# Shaping an antibody against a PqqD family protein

A tyrosine, with its broad ring and polar tip, sits beside a phenylalanine on a helix of this target, a PqqD family protein from Bacteroidota. The binder was an antibody Fv, and each mutant was compared with the baseline, the best design up to that point. All structures and effects described here were computed, by predicting each complex and evaluating its interface, and none was measured.

Target sequence: MRLKRKLAISENGFIFDPTTGESFSTNNEGIEIIQLLNQQKSDEEIKKYFIENYDIDETGFERSYLDFVTTLRYFNLIEDEQN

Starting antibody: VH: QVQLVQSGAEVKKPGSSVKVSCKASGGSISDFVVSWVRQAPGQGLEWMGWIDSLFDMTNYAQKFQGRVIITADESSNTAYMELNSLKSEDTAVYYCAKGPVGTRTPDGLTRGGGLDIWGQGTMVTVSS VL: DIVLTQTPLSLPVSLGDQASISCRSSQSVVDSDGYNALHWYLQKPGQSPKLLIYKISNRYSGVPDRFSGSGSGTDFTLKISRVEAEDLGVYFCSQTQPAVRYTFGAGTKLELK

Backbone model:
Amino acid sequence: MRLKRKLAISENGFIFDPTTGESFSTNNEGIEIIQLLNQQKSDEEIKKYFIENYDIDETGFERSYLDFVTTLRYFNLIEDEQN
Amino acid sequence: QVQLVQSGAEVKKPGSSVKVSCKASGGSISDFVVSWVRQAPGQGLEWMGWIDSLFDMTNYAQKFQGRVIITADESSNTAYMELNSLKSEDTAVYYCAKGPVGTRTPDGLTRGGGLDIWGQGTMVTVSS
Amino acid sequence: DIVLTQTPLSLPVSLGDQASISCRSSQSVVDSDGYNALHWYLQKPGQSPKLLIYKISNRYSGVPDRFSGSGSGTDFTLKISRVEAEDLGVYFCSQTQPAVRYTFGAGTKLELK
């Protein structure tokens, strides 16, 4: 799973879709999740990364991560696997 | 049930700014997206933007880009909409509303549903 | 932007009449899941808008069954089978397609003759 390749994504969390003209902004944790998704890390790999590098419990991360990905999908920012 | 209560009416001069608050109760502001919609007197509804406070993710209508700032404060359970460089055309009732993204009902309203819970509205009058 | 065109803009009725309100979109409002993200709101005088119908035809909790929504593609209809006094006000259609800006129709005022 990754974000759409057409998106312009800045290091400070600005996301621009040139086909719709829509802009989004997110915080540092959101940026890091997006970077890992774009490296095609699995959900499990992303979870392990955050648990190992931050003081966060597994259940708290899983809930927050699922909600974030749901938001990305809702706003059509996730690349379809087949197109 | 979630309820949204907004700050009181404001009268502003052209060129100034306004910041409207939207306090949630019956649920955490981080559990849903908060949208902002305005309505000029006798006119229809105009979407302004939304915030998902979980990751401070925001999206603004292009018309308001550069003039609107939407924020949320989890400690006070309150979302805010700030509109800068006010003009007489900005005279309107400003609403906050829950949605359209949410995950917490089996009835299917949460994804792509409408704005299901609305604040009472805040009248902002811009006059010289 | 997707333009939503409501007709009529004013709909005078007698209590007990059937009422029908049209909403036409300038392009398809299908979301990424294949659902039509078209919704209907009622705003009574001096009140906030209230959600009536979401995703074309689903009645929101507490909405009477005399309200029904239908349509597909670009043409959508809200019907009231028997108008009651509490149904008077302004009806808005709205779209929340994720890939485009959210928009509202101009409203249809349901009022007594």
């Amino acid at each position: 799973m990754r974000l759409k390749r057409k998106l312009a994504i800045s290091e400070n969390g600005f996301i621009f879709d040139p086909t719709t003209g829509e802009s989004f902004s997110t915080n540092n944790e959101g940026i890091e999740i997006i970077q890992l998704l774009n490296q095609q890390k699995s959900d499990e790999e992303i979870k392990k990364y955050f648990i190992e590098n931050y003081d966060i419990d597994e259940t708290g991360f899983e809930r927050s991560y699922l909600d974030f990905v749901t938001t990305l999908r809702y706003f059509n920012l996730i690349e379809d696997e087949q197109n | 049930q979630v309820q949204l209560v907004q700050s009181g009416a404001e009268v502003k001069k052209p060129g100034s700014s306004v910041k409207v608050s939207c306090k949630a109760s019956g649920g955490s502001i981080s559990d849903f997206v908060v949208s902002w919609v305005r309505q000029a007197p006798g006119q229809g509804l105009e979407w302004m933007g939304w915030i998902d406070s979980l990751f401070d993710m925001t999206n603004y209508a292009q018309k308001f880009q550069g003039r609107v700032i939407i924020t949320a404060d989890e400690s006070s359970n309150t979302a805010y909409m700030e509109l800068n460089s006010l003009k007489s055309e900005d005279t309107a009732v400003y609403y906050c509303a829950k949605g359209p993204v949410g995950t917490r009902t089996p009835d299917g309203l949460t994804r792509g549903g409408g704005l299901d819970i609305w604040g009472q509205g805040t009248m902002v009058t811009v006059s010289s | 932007d997707i333009v939503l065109t409501q007709t009529p803009l004013s709909l005078p009725v007698s209590l007990g009449d059937q009422a029908s309100i049209s909403c036409r979109s300038s392009q398809s409002v299908v979301d990424s899941d294949g659902y039509n993200a078209l919704h209907w709101y009622l705003q009574k005088p001096g009140q906030s808008p209230k959600l009536l119908i979401y995703k074309i035809s689903n009645r929101y909790s507490g909405v009477p069954d005399r309200f029904s929504g239908s349509g597909s593609g670009t043409d959508f209809t809200l019907k009231i089978s028997r108008v009651e006094a509490e149904d008077l006000g302004v009806y808005f259609c709205s779209q929340t397609q994720p890939a485009v800006r959210y928009t509202f129709g101009a409203g249809t005022k349901l009022e007594l003759k």

Heavy- and light-chain residues carry the prefixes H: and L:, and target residues have none. Numbering runs sequentially along each chain. The starting antibody could not be placed on the target with confidence.

## 1. H:Pro100Ile and H:Thr103Ile

With H:Pro100Ile and H:Thr103Ile, predicted binding was reduced. Both put branched hydrocarbon side chains into CDR-H3, but the binding mode remained uncertain, so no contact could explain the decline.

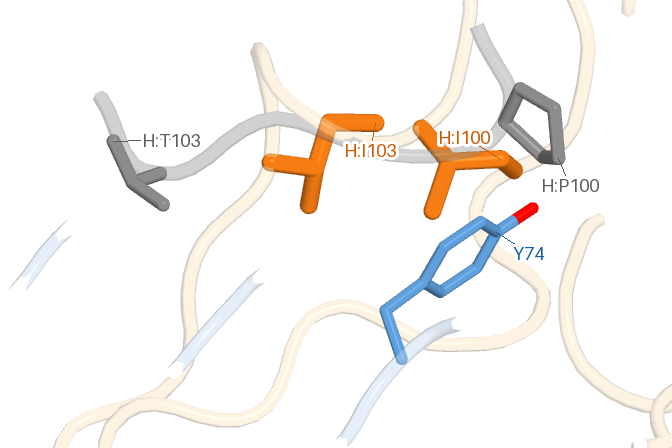
H:Pro100Ile and H:Thr103Ile with Tyr74, the old binder laid onto the new pose, showing old side chains in gray, new ones in orange and target residues in blue. Only one of the repeated predictions is pictured each time, with dashes for its possible hydrogen bonds; only those that persist from model to model count as bonds in the text.

## 2. H:Phe55Tyr and L:Arg101Asn

The pair H:Phe55Tyr and L:Arg101Asn was disfavored by the calculation. It added a hydroxyl to a CDR-H2 ring and removed a positive charge from CDR-L3. Again there was no reliable pose to interpret.

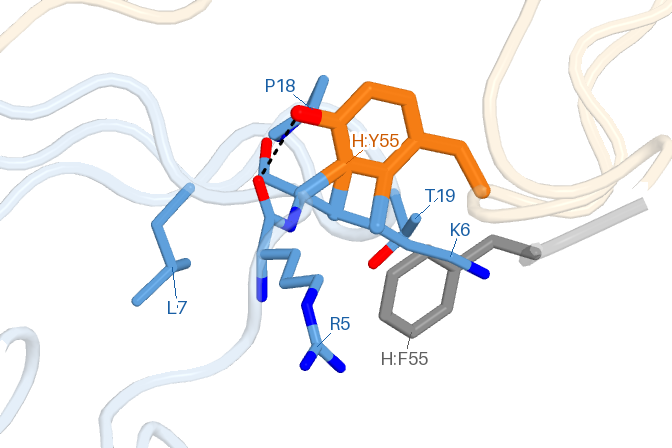
H:Phe55Tyr with Arg5, Lys6, Leu7, Pro18 and Thr19, the old binder laid onto the new pose.

## 3. H:Trp50Met, H:Phe55Glu and L:Arg101His

Predicted affinity was lower with H:Trp50Met, H:Phe55Glu and L:Arg101His. CDR-H2 gave up two aromatic rings, and the antibody's position stayed unresolved. The starting design remained the baseline.

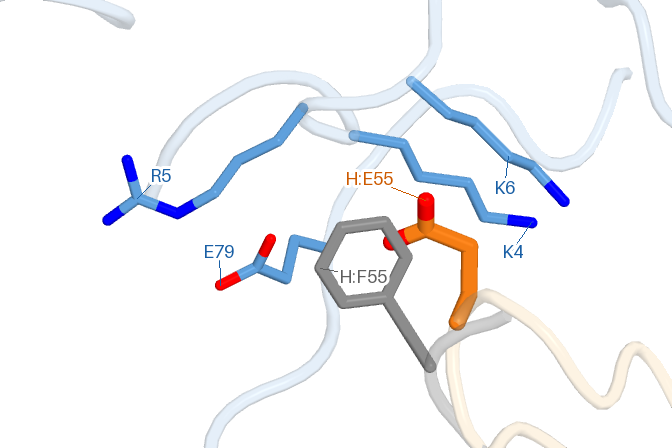
H:Phe55Glu with Lys4, Arg5, Lys6 and Glu79, the old binder laid onto the new pose.

## 4. H:Val33Leu, H:Leu54Ile, H:Gly99Ile and H:Gly102Pro

Together, H:Val33Leu, H:Leu54Ile, H:Gly99Ile and H:Gly102Pro were predicted to improve binding greatly, and this mutant became the baseline. A credible pose emerged, with H:Leu33 of CDR-H1 against Phe75 and H:Ile54 of CDR-H2 against Ser64 and Phe68, both offering hydrocarbon to a target ring.

H:Ile99 and H:Pro102 made no consistent contact. Replacing two flexible glycines may have stiffened CDR-H3, but no single replacement can take the credit.

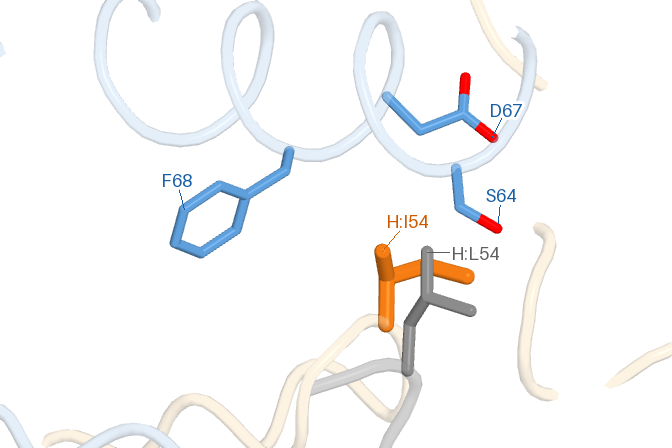
H:Leu54Ile with Ser64, Asp67 and Phe68.

## 5. H:Phe55Asn and H:Thr58Met

H:Phe55Asn with H:Thr58Met was strongly disfavored by the calculation. In the baseline, H:Phe55 nestled among the helical residues Glu29, Gly30, Ile33, Ser64 and Phe68, while its backbone hydrogen-bonded to Thr26 and Asn27. H:Thr58 paired backbone to backbone with Ser25, on a target strand.

The mutant had no dependable pose. A small, polar asparagine was probably a poor filler for the ring's partly hydrophobic pocket, though the methionine may have contributed.

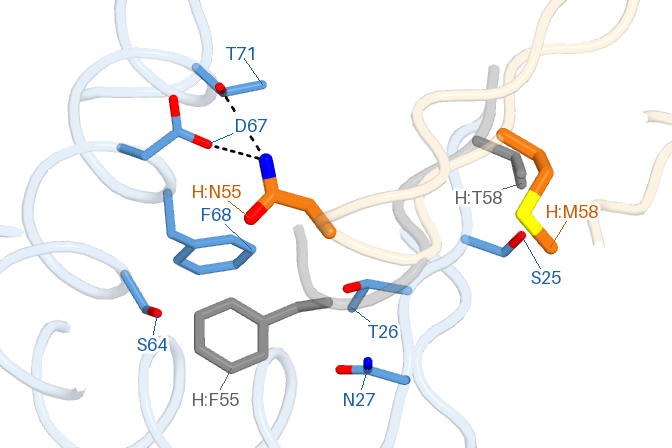
H:Phe55Asn and H:Thr58Met with Ser25, Thr26, Asn27, Ser64, Asp67, Phe68 and Thr71.

## 6. H:Asp52Lys, H:Val101Phe and H:Leu109Val

Predicted affinity was much higher with H:Asp52Lys, H:Val101Phe and H:Leu109Val, and all three were carried forward. In CDR-H2, the aspartate's hydrogen bond to Thr71 gave way to a salt bridge from H:Lys52 to Asp67. In CDR-H3, where the valine had made no lasting contact, H:Phe101 lay against Thr71, Tyr74 and Phe75. H:Val109 only grazed Tyr74.

Elsewhere, H:Met57 shifted from Leu72 to Thr71, L:Ala99 reached Glu22, H:Asn59 left Phe24, and H:Asp31 lost a salt bridge to Arg63. The complementary charge and new aromatic packing plausibly outweighed those losses.

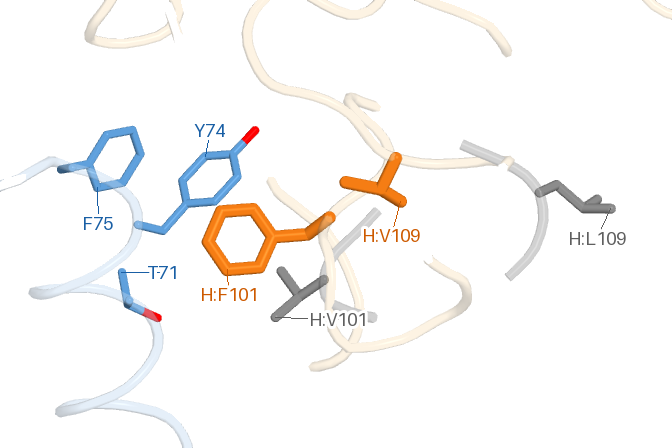
H:Val101Phe and H:Leu109Val with Thr71, Tyr74 and Phe75.

## 7. H:Phe55Ile, H:Asn59Leu and L:Arg101Tyr

Combining H:Phe55Ile, H:Asn59Leu and L:Arg101Tyr sharply reduced predicted binding. The pose became uncertain. Isoleucine is hydrophobic but lacks phenylalanine's reach and flat face, and a leucine side chain cannot reproduce the hydrogen bond from H:Asn59 to the Ser23 backbone. Either could have mattered, whereas L:Arg101 had merely brushed Glu22.

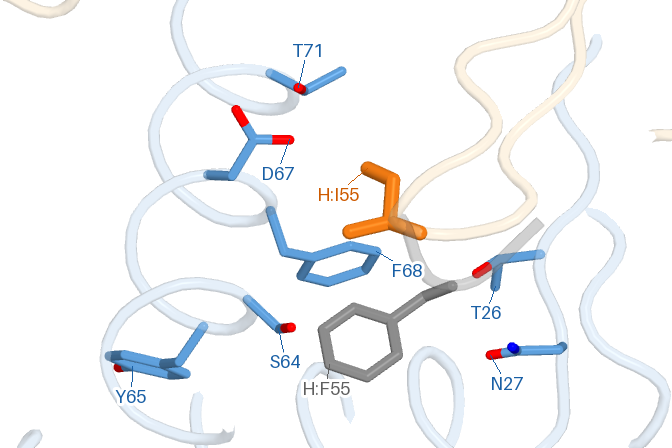
H:Phe55Ile with Thr26, Asn27, Ser64, Tyr65, Asp67, Phe68 and Thr71.

## 8. H:Phe55Tyr, H:Phe101Ile and L:Arg101Tyr

The mutant carrying H:Phe55Tyr, H:Phe101Ile and L:Arg101Tyr had far lower predicted affinity. H:Tyr55 kept the phenylalanine's contacts and added packing against Asn27, while L:Tyr101 stayed at the fringe by Glu22.

H:Ile101, however, held only Tyr74, giving up Thr71 and Phe75. H:Leu33 settled onto Phe75, but the H:Asn59 bond to Ser23 and the L:Ala99 contact with Glu22 disappeared. Losing the CDR-H3 ring is a likely cause, although a cost from the new hydroxyl at H:55 cannot be excluded.

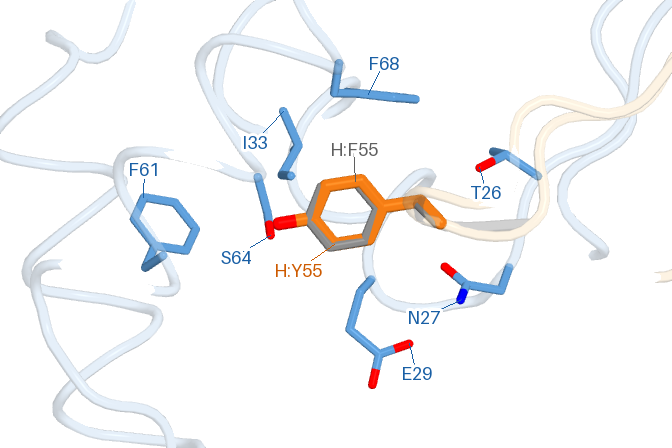
H:Phe55Tyr with Thr26, Asn27, Glu29, Ile33, Phe61, Ser64 and Phe68.

## 9. H:Leu33Phe, H:Asp56Trp and H:Pro102Leu

H:Leu33Phe, H:Asp56Trp and H:Pro102Leu were jointly predicted to impair binding. H:Phe33 turned a marginal touch on Phe75 into packing against Thr71 and Phe75, and H:Met57 gained Leu72 and Phe75. H:Trp56 simply rested on Asn27, as the aspartate had.

Meanwhile, H:Leu102 lost the hold that the proline had by now gained on Tyr74, and H:Phe101 came away from Thr71 and Tyr74. The added bulk or the missing proline may have unseated CDR-H3.

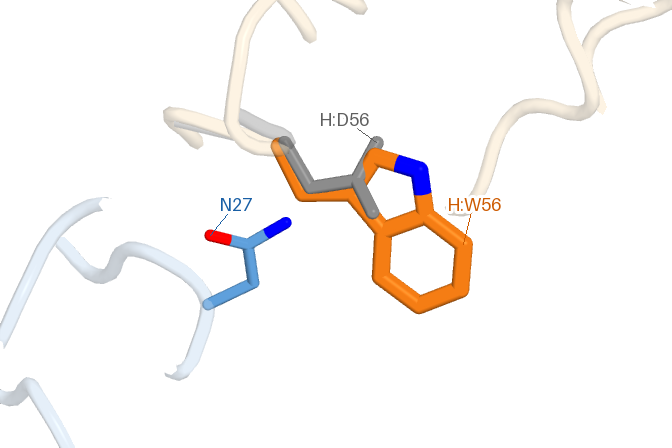
H:Asp56Trp with Asn27.

## 10. H:Thr58Leu and L:Arg101Asn

Predicted binding was reduced by H:Thr58Leu with L:Arg101Asn. H:Leu58 preserved the backbone bond to Ser25, but L:Asn101 and L:Ala99 were both out of steady contact with Glu22. H:Leu33, H:Met57 and H:Phe101 actually gained packing, so the contacts offer no clear explanation.

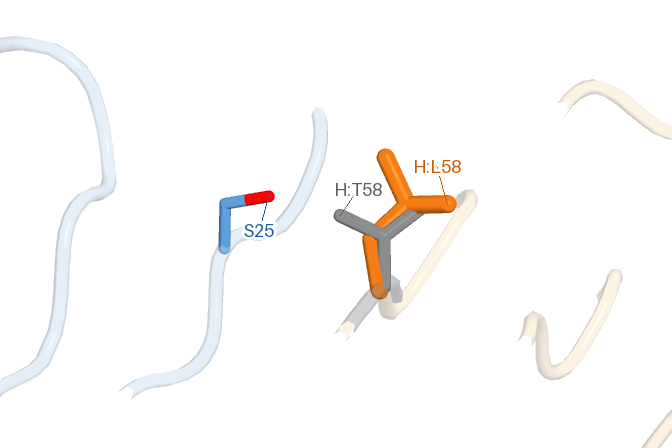
H:Thr58Leu with Ser25.

## 11. H:Phe55Glu, H:Thr58Val and L:Arg101Phe

The calculation heavily disfavored H:Phe55Glu, H:Thr58Val and L:Arg101Phe in combination. No trustworthy pose remained. Glutamate would bring a negative charge into a pocket bordered by Ile33, Phe68 and the acidic Glu29, making it the likeliest of the three causes.

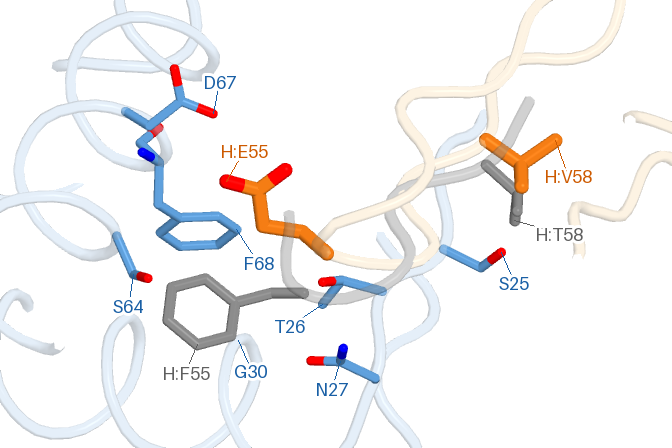
H:Phe55Glu and H:Thr58Val with Ser25, Thr26, Asn27, Gly30, Ser64, Asp67 and Phe68.

## 12. H:Lys52Asn and H:Asp56His

With H:Lys52Asn and H:Asp56His, predicted affinity was much lower. Neutral H:Asn52 traded the Asp67 salt bridge for a hydrogen bond to Thr71, like the original aspartate's. H:His56 only skimmed Ser25, Thr26 and Asn27.

The antibody shifted: H:Met57 reached Phe68, but H:Phe101 lost Thr71 and Tyr74, and L:Ala99 left Glu22. The salt bridge may have been helping to orient the whole interface.

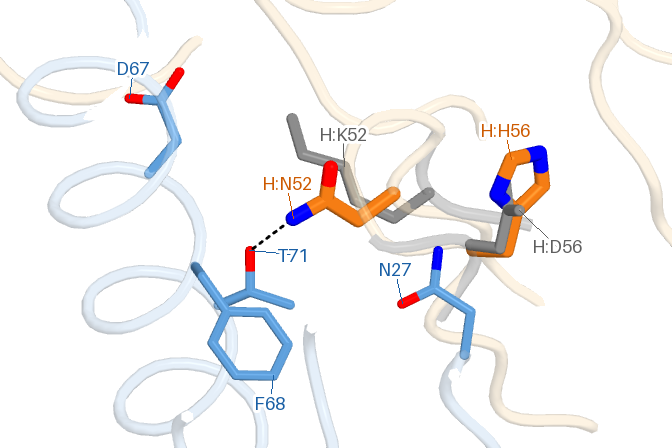
H:Lys52Asn and H:Asp56His with Asn27, Asp67, Phe68 and Thr71.

## 13. H:Phe55Gln, H:Phe101Val and L:Val100Trp

H:Phe55Gln, H:Phe101Val and L:Val100Trp were predicted to impair binding severely. Both phenylalanines were gone, and a bulky tryptophan replaced the CDR-L3 valine that had fitted against Phe75. The complex could no longer be modelled confidently, and any of the three might have been responsible.

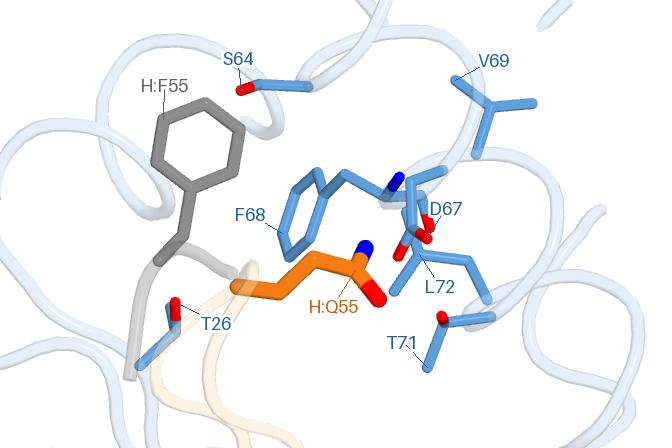
H:Phe55Gln with Thr26, Ser64, Asp67, Phe68, Val69, Thr71 and Leu72, the mutant laid onto the earlier design's pose.

## 14. H:Asp56Gly and H:Gly113Gln

Predicted binding was improved by H:Asp56Gly and H:Gly113Gln, giving a new baseline. The contacts do not show why. H:Gly56 exchanged packing on Asn27 for a light touch along Ser25, Thr26 and Asn27, and H:Met57 lost Thr71. In CDR-H3, H:Gln113 had no stable target contact, just like the glycine before it.

Glycine at H:56 may have eased the backbone beside H:Phe55, or the glutamine may have steadied its own loop.

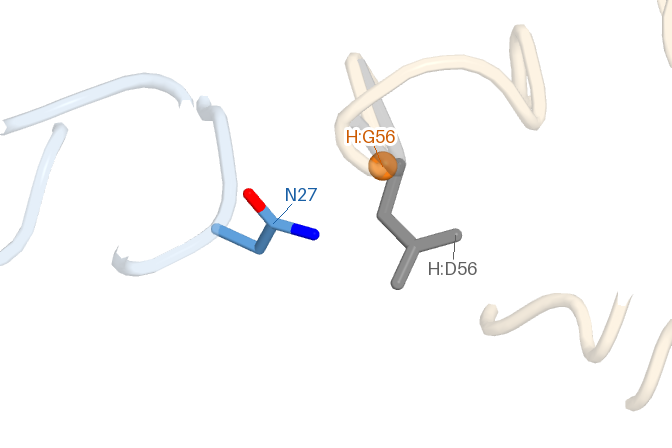
H:Asp56Gly with Asn27.

## 15. H:Gly56Pro and H:Thr103Asn

H:Gly56Pro plus H:Thr103Asn gave markedly lower predicted affinity. H:Pro56 packed against Asn27 and formed a backbone hydrogen bond to Thr26, while position H:103 stayed out of contact. H:Lys52 gained Thr71, and H:Arg111 hydrogen-bonded to Asn76 and the Arg73 backbone.

However, H:Phe55 lost its backbone bond to Asn27 and its packing on Gly30, and H:Phe101 left Phe75. Proline's rigid backbone may have pulled its neighbor out of place, at a cost the new bonds did not repay.

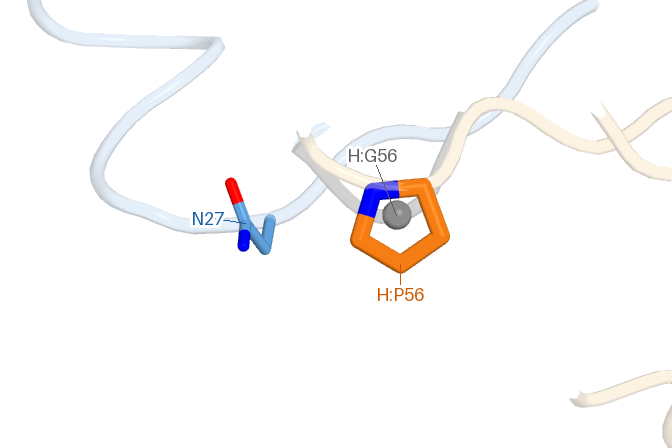
H:Gly56Pro with Asn27.

## 16. H:Asp31Ser, H:Lys52Tyr and H:Gly56Asp

The set H:Asp31Ser, H:Lys52Tyr and H:Gly56Asp was strongly disfavored by the calculation. H:Ser31 dropped a faint contact with Arg63, and H:Asp56 skimmed the same residues as the glycine. H:Tyr52 leaned on Thr71 but could not replace the salt bridge to Asp67.

The pose moved, separating H:Phe101 from Thr71 and Phe75, and H:Asn59 from Ser23. As in mutant 12, removing the lysine coincided with a displaced antibody, though both mutants also changed H:56.

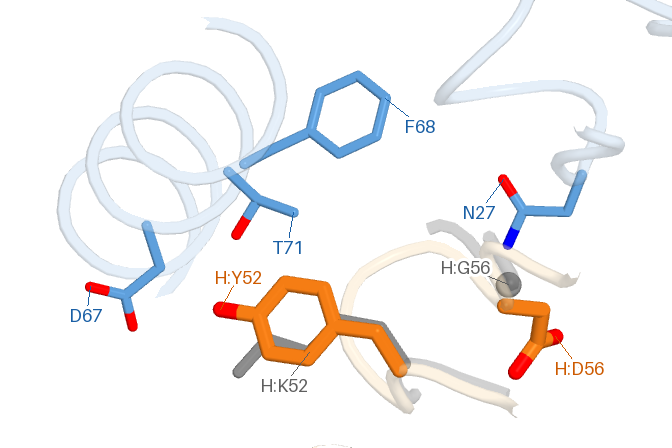
H:Lys52Tyr and H:Gly56Asp with Asn27, Asp67, Phe68 and Thr71.

## What this target wants from a binder

Mutant 14 was the best design overall, with a confidently modelled interface and far higher predicted affinity than the start. It combined the replacements of mutants 4, 6 and 14, all in the heavy chain.

Final antibody: VH: QVQLVQSGAEVKKPGSSVKVSCKASGGSISDFLVSWVRQAPGQGLEWMGWIKSIFGMTNYAQKFQGRVIITADESSNTAYMELNSLKSEDTAVYYCAKIPFPTRTPDGVTRGQGLDIWGQGTMVTVSS VL: DIVLTQTPLSLPVSLGDQASISCRSSQSVVDSDGYNALHWYLQKPGQSPKLLIYKISNRYSGVPDRFSGSGSGTDFTLKISRVEAEDLGVYFCSQTQPAVRYTFGAGTKLELK

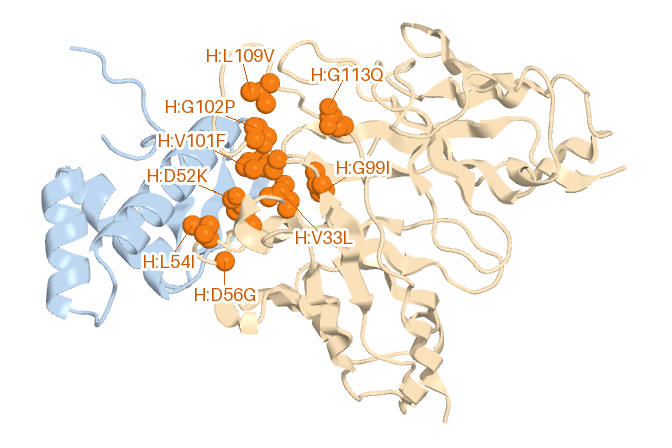
The whole final complex, with the target in pale blue, the binder in pale orange and side chains that differ from the start as orange spheres.

The predictions favor two aromatic anchors and a salt bridge: H:Phe55 in the pocket by Gly30, Ile33 and Phe68, H:Phe101 across Thr71, Tyr74 and Phe75, and positively charged H:Lys52 opposite Asp67. Because replacements always came in groups, these individual roles are inferences.

Around the anchors, the models favor hydrophobic support from H:Trp50 and H:Met57 on Phe24, and compact side chains at H:Ile54 by Ser64, H:Pro102 on Tyr74, L:Val100 on Tyr74 and Phe75, and L:Ala99 on Glu22 and Phe24. CDR-H2 also follows the target from Ser23 to Asn27, hydrogen-bonding through the backbones of H:Phe55 and H:Thr58 and through the polar H:Asn59, with a flexible glycine at H:56.

The calculations argue against polar or aliphatic substitutes for H:Phe55, smaller side chains at H:101, loss of the positive charge at H:52, and proline at H:56. Extra contacts elsewhere did not raise predicted affinity when they came at the anchors' expense.